User: A tryptophan juts from a helix at this site on a protostome receptor protein-tyrosine kinase. What does a nanobody need to fit there?

The target sequence is MVHGDLADLLRRNNPVMRSSDRDITLEKTDLIDISLQIANGMTYLTSKHFVHRDLATRNCLVGEGFVVKISDFGMARNVYTCDYYRIGRSRMLPVLWMSPESMKYGRFTTESDIWAFGVVLWEIFSYGRQPYYGIDTTWCLKFRELQ

The starting nanobody is EVQLVESGGGLVQAGDSLRLSCTASGRDSDYALVAWFRQAPGKEREFVSVIFQIRGYSDYADSVRGRFSISADSAKNTVYLQMNSLKPEDTAVYYCAVPSDDSDGWWREKSFYDHWGQGTQVTVSS

Predicted structure:
Amino acid sequence: MVHGDLADLLRRNNPVMRSSDRDITLEKTDLIDISLQIANGMTYLTSKHFVHRDLATRNCLVGEGFVVKISDFGMARNVYTCDYYRIGRSRMLPVLWMSPESMKYGRFTTESDIWAFGVVLWEIFSYGRQPYYGIDTTWCLKFRELQ
Amino acid sequence: EVQLVESGGGLVQAGDSLRLSCTASGRDSDYALVAWFRQAPGKEREFVSVIFQIRGYSDYADSVRGRFSISADSAKNTVYLQMNSLKPEDTAVYYCAVPSDDSDGWWREKSFYDHWGQGTQVTVSS
Repeated sequence: MVHGDLADLLRRNNPVMRSSDRDITLEKTDLIDISLQIANGMTYLTSKHFVHRDLATRNCLVGEGFVVKISDFGMARNVYTCDYYRIGRSRMLPVLWMSPESMKYGRFTTESDIWAFGVVLWEIFSYGRQPYYGIDTTWCLKFRELQ
Repeated sequence: EVQLVESGGGLVQAGDSLRLSCTASGRDSDYALVAWFRQAPGKEREFVSVIFQIRGYSDYADSVRGRFSISADSAKNTVYLQMNSLKPEDTAVYYCAVPSDDSDGWWREKSFYDHWGQGTQVTVSS
């Protein structure tokens, strides 16, 4: 995809970041348009009875003209390791995007996808800040800069 | 290999408090989720409590909710179970556990876990 994943795009173009290597300028109207495209994508997936289970900006791809597509799988797991919490030896869960019901019972439904979309909106309008800001993720920010 | 050691068990009277500790050691001992189970004589192990150490999410069995509190000290790699208002029904061997990679269940189920401590006995006299 021309612009890669949405999480990286948001973070590279955060107005408070001192990076001089940004590709584009994201205005508020662009963020609203991106949000609407993801909402439309979720509406389509829901109409097909598909439960995504890992909806997050890291799993949205951005093409030319800010065309946004929801990725059908969690390929971002190997790159965004700080967005996942290790539960067992190799089991990793996107805890900060999970609904209370998913946390308590391990069930993923259309309702848990709707919950995750709310977290995606927060990511978009915070330019990719990790949810629940104030949890210690300092070392994770360093690894993200290294790619 | 992770090694889990429980401590803090003992004999107490009904109404007393007791604090159990679970210390993890070993090279791959950085689990984010730790649970407590207990086993009374002649019964199966049952879920007591669970904590996600980073986020602070915790959950409890209904029989202990409001009396037991789970917490963690990541600097000591230790999880605690504070047990208040103890009852004779709380008499059991208490185990801490960490999850399996291939569990079908979830953290309230013993099959979710594949590493267990040796247990610590708690006896509550009337």

Advisor: We can compare mutants, with each chain numbered sequentially. Every structure and binding effect here is a model's prediction, and none is an experimental result.

User: Binder Y31, in CDR1, rests against target G88. What does Y31F do?

Advisor: Affinity is expected to stay about the same, so the starting design stays. Removing the hydroxyl leaves the placement uncertain, so new contacts cannot be read.

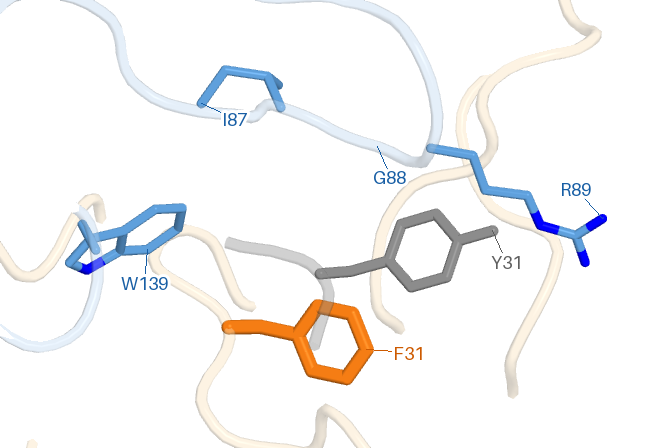
Y31F near target I87, G88 and R89, with the old side chain gray, the new one orange and target residues blue. Dashes in these pictures mark polar contacts in a single prediction; the description keeps to bonds found in a majority of the models.

User: And S29A? That CDR1 serine has no lasting target contact.

Advisor: It is expected to enhance affinity and becomes the best design so far. A29 makes no lasting contact either, but binder F52 gains target Y85 and the CDR3 backbone gains hydrogen bonds to target R89 and R91. The binder's E1 salt bridge and Y31 and L33 packing disappear. The effect is probably indirect, through loop shape.

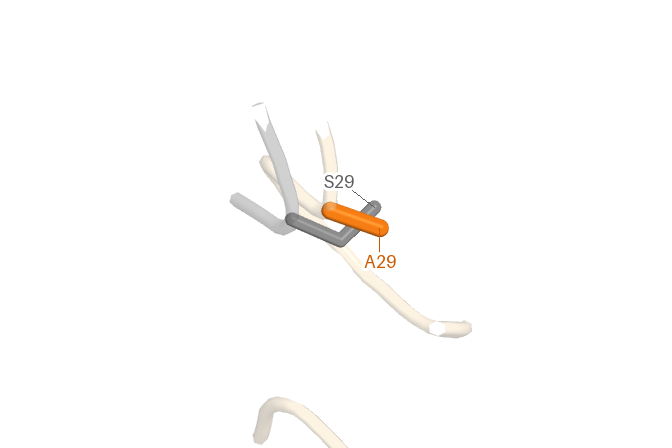
S29A, with no target residue close enough to draw.

User: Binder F52, in CDR2, packs against target Y85, V95 and M103. What about F52Q?

Advisor: A large reduction in affinity is expected, and no reliable pose emerges. A polar amide probably suits this greasy patch poorly.

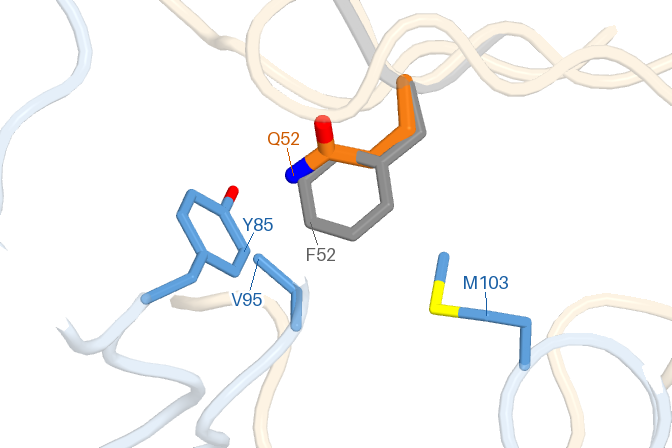
F52Q beside target Y85, V95 and M103.

User: Nearby, binder I54 touches target Y85 and W139, the helix tryptophan. How does I54F fare?

Advisor: It is expected to reduce affinity. F54 keeps W139 but loses Y85, and binder R55 loses its hydrogen bonds to the backbone of target V95 and M98. The larger ring may push CDR2 out of place.

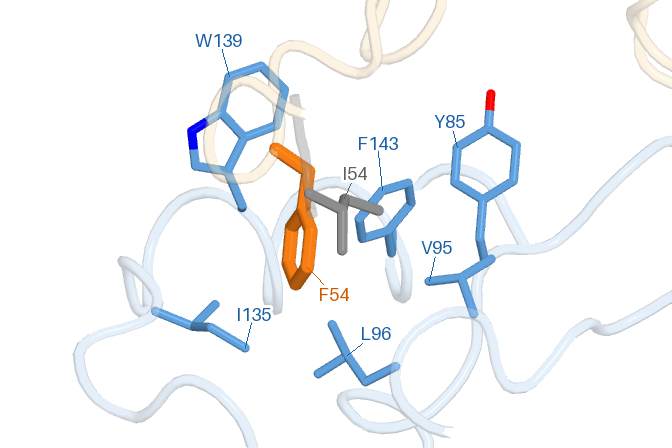
I54F among target Y85, V95, L96 and W139.

User: What about D30P, at a CDR1 aspartate with no steady partner?

Advisor: This edit is expected to enhance affinity and joins S29A in the best design so far. P30 packs on target W139, and binder S103 gains a hydrogen bond to target R91. Proline likely offers the indole a nonpolar surface while stiffening the loop.

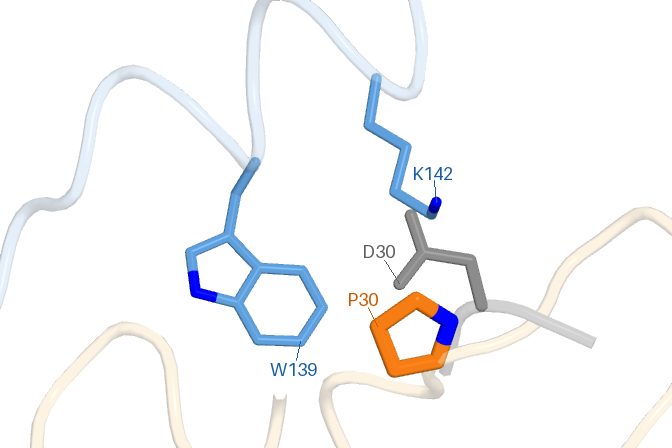
D30P near target W139 and K142.

User: Binder Y57, in CDR2, lies against target M103 and K104. What happens with Y57I?

Advisor: Expected affinity falls sharply, and the binder cannot be placed with confidence. A short, branched side chain probably cannot cover the methionine and lysine as a flat ring does.

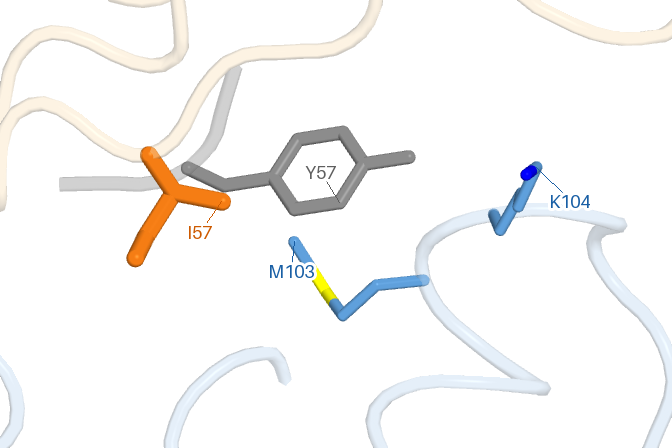
Y57I beside target M103 and K104.

User: In CDR3, binder G105 grazes target R91, while F112 packs on target I87 and R91. What of G105Q+F112Q?

Advisor: The pair is expected to reduce affinity. The pose shifts: Q105 only brushes target Y105 and R107, Q112 has no steady contact, and binder W106 loses target L93 and M98. Losing either glycine's flexibility or the phenyl ring could be responsible.

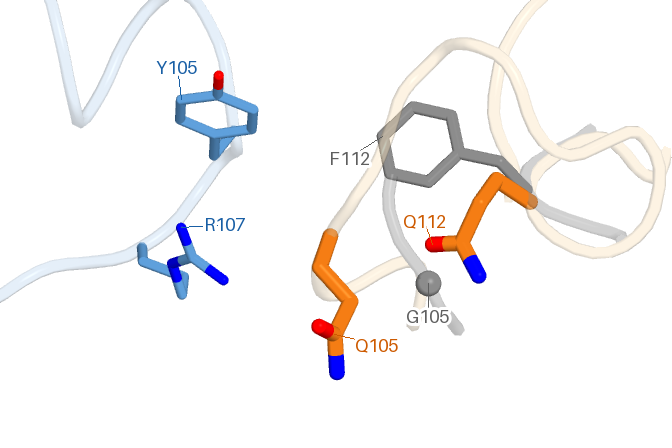
G105Q+F112Q with target Y105 and R107.

User: What if binder F52, now against target V95 and M103, takes the edit F52R?

Advisor: That is expected to reduce affinity greatly, with no dependable pose. As with glutamine, a polar group on this hydrophobic surface is the likely problem.

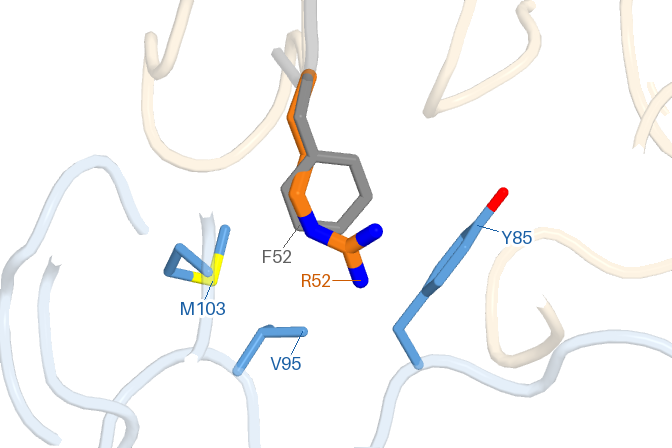
F52R beside target Y85, V95 and M103.

User: Binder S100, in CDR3, has no regular target contact. What does S100E bring?

Advisor: Reduced affinity is expected. E100 forms a backbone-to-backbone hydrogen bond with target R89, but binder S103 loses its bond to target R91. The new charge finds no salt bridge, which may leave the rearrangement uncompensated.

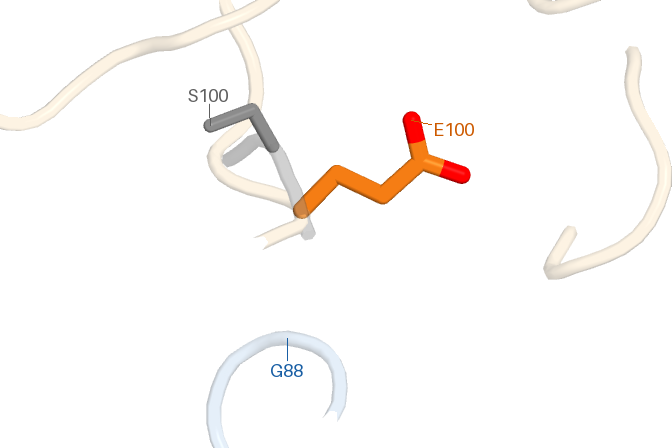
S100E near target G88.

User: Binder W106, in CDR3, packs on target L93, M98, Y105 and G106 and hydrogen-bonds to the backbone of target M103. What about W106H?

Advisor: The mutant is expected to reduce affinity severely, and its pose is unresolved. Histidine can donate a hydrogen bond but is probably too small and polar to fill this pocket.

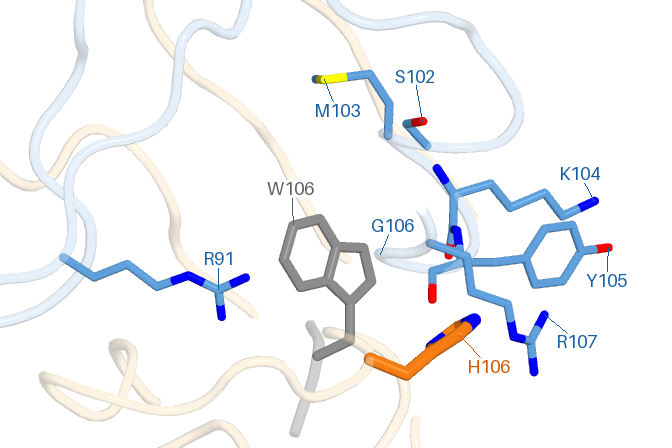
W106H near target M103, K104, Y105 and G106.

User: And A32Y, where the CDR1 alanine touches target W139?

Advisor: It is expected to reduce affinity. Y32 reaches target Y85 as well as W139, but binder P30 loses W139 and binder S103 loses target R91. The bulky ring seems to crowd out the proline.

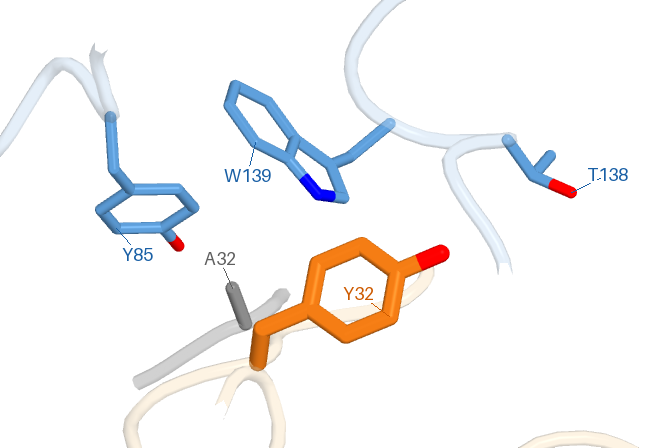
A32Y among target Y85, T138 and W139.

User: What about P30S+W106F, changing the proline on target W139 and the tryptophan in the pocket by target L93 and M98?

Advisor: Together they are expected to reduce affinity steeply, leaving no trustworthy pose. Serine offers less nonpolar surface, and phenylalanine lacks the indole's size and hydrogen-bond donor. Either loss could matter.

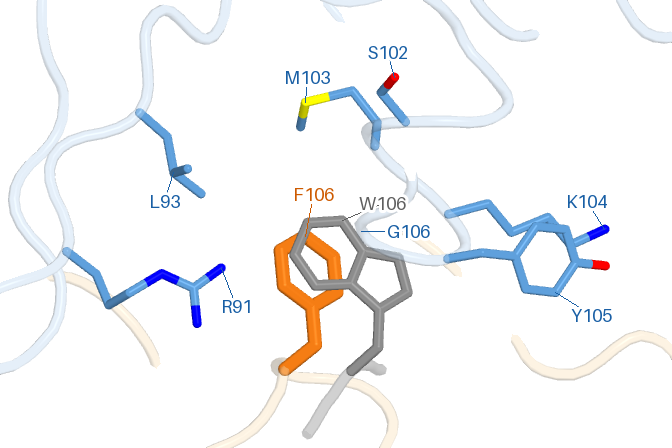
W106F near target L93, M103, Y105 and G106.

User: Binder D59, in CDR2, only just reaches target K104. How does D59H do?

Advisor: Expected affinity goes down. H59 and binder W107 both pack on K104, while binder A32 loses target W139. Giving up a negative charge beside the lysine may cost more than the packing returns.

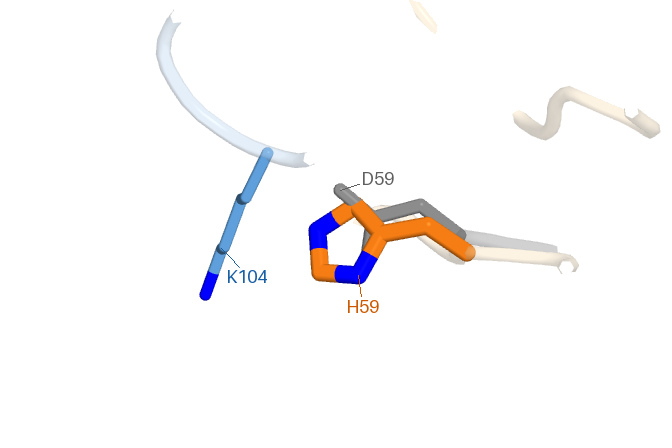
D59H beside target K104.

User: Binder F52 sits on target V95 and M103, and R108, in CDR3, skims target K104. What does F52L+R108Y do?

Advisor: The pair is expected to enhance affinity greatly and is carried into the best design so far. L52 packs on target Y85 and V95, and Y108 on K104. Binder L33 also gains Y85, and binder D59 forms a salt bridge with K104, though the S103 hydrogen bond goes. Leucine keeps position 52 hydrophobic, and tyrosine removes a positive charge near the lysine. Both are plausible contributors, but neither edit appears alone.

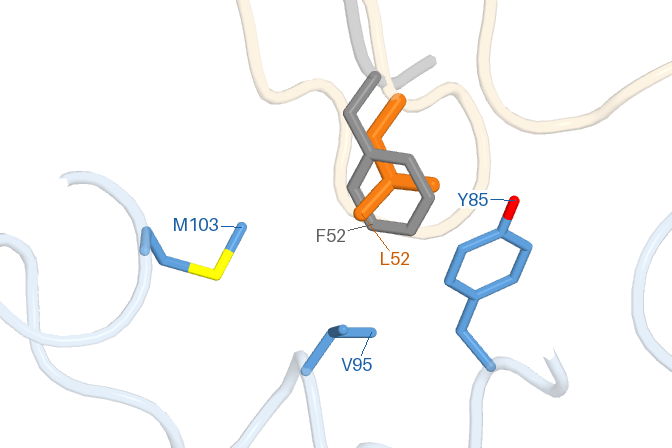
F52L among target Y85, V95 and M103.

User: Binder Q53, in CDR2, rests on target W139. What about Q53F?

Advisor: A large drop in affinity is expected. F53 leaves W139 and scarcely meets target Y85. Binder A32 also loses W139, L33 loses Y85 and L52 loses target V95. Despite new contacts nearby, the ring appears to disrupt how CDR1 and CDR2 sit together.

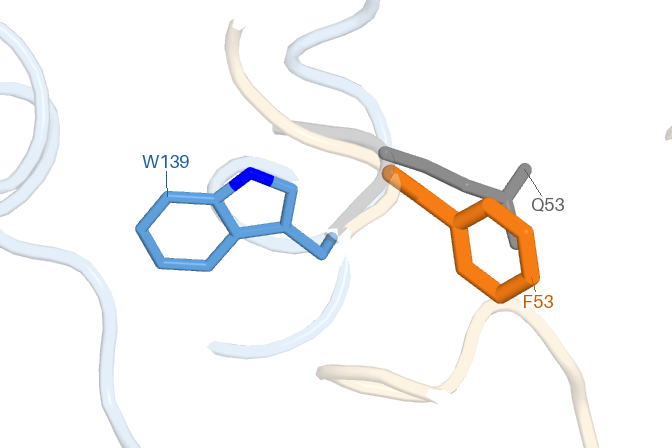
Q53F near target W139.

User: Binder W106 fills its pocket, hydrogen-bonding to the backbone of target M103 and K104, and Y108 packs on K104. What about W106Y+Y108E?

Advisor: This mutant is expected to reduce affinity heavily, and no convincing pose forms. Glutamate could in principle pair with the lysine, but both original rings are gone. Losing the indole is a likely cause, given the histidine result, though the edits cannot be separated.

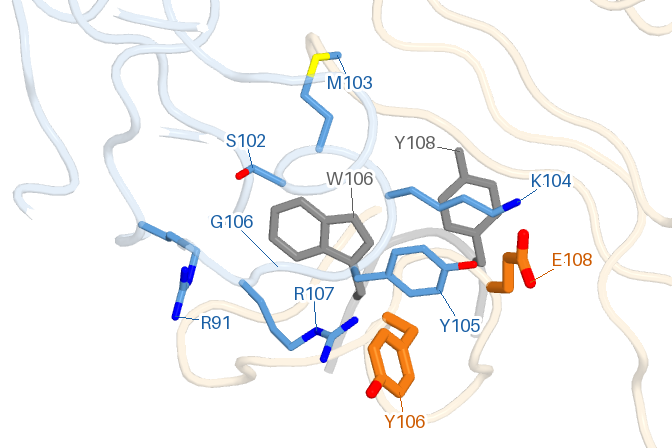
W106Y+Y108E near target M103, K104, Y105 and G106.

User: Which design is best overall?

Advisor: S29A+D30P+F52L+R108Y, which is expected to enhance affinity greatly over the start. Its predicted interface carries moderate confidence.

Its sequence is EVQLVESGGGLVQAGDSLRLSCTASGRDAPYALVAWFRQAPGKEREFVSVILQIRGYSDYADSVRGRFSISADSAKNTVYLQMNSLKPEDTAVYYCAVPSDDSDGWWYEKSFYDHWGQGTQVTVSS

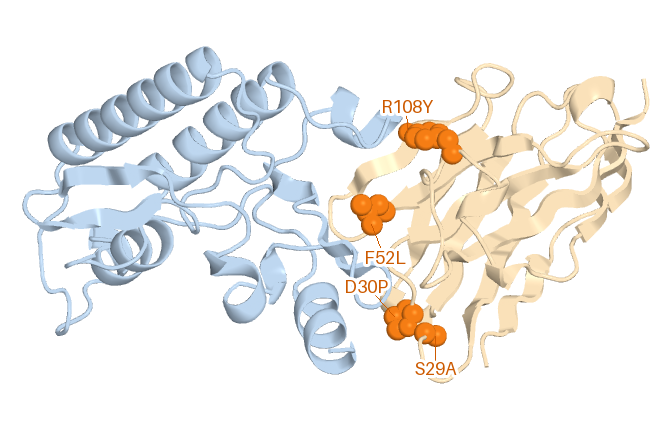
The whole final complex, with the target pale blue, the binder pale orange and side chains differing from the start as orange spheres.

User: So what does this target want from a binder?

Advisor: The predictions favor tryptophan at binder position 106, filling the pocket of target L93, M98 and Y105 while hydrogen-bonding to the backbone. Binder W107 and aromatic Y57 cover target M103, and binder R55 bonds to the backbone of target V95 and M98. Position 52 needs a hydrophobic side chain for target V95 and Y85.

Around target W139, they favor the modestly sized binder residues P30, A32, Q53 and I54, with alanine at 29 apparently helping indirectly. Target K104 suits an acid at binder 59 and, on paired evidence only, tyrosine at 108.

They disfavor polar or charged residues at binder 52, aromatic rings at 32, 53 or 54, smaller side chains at 57 or 106, glutamate at 100, and glutamines at 105 and 112 together.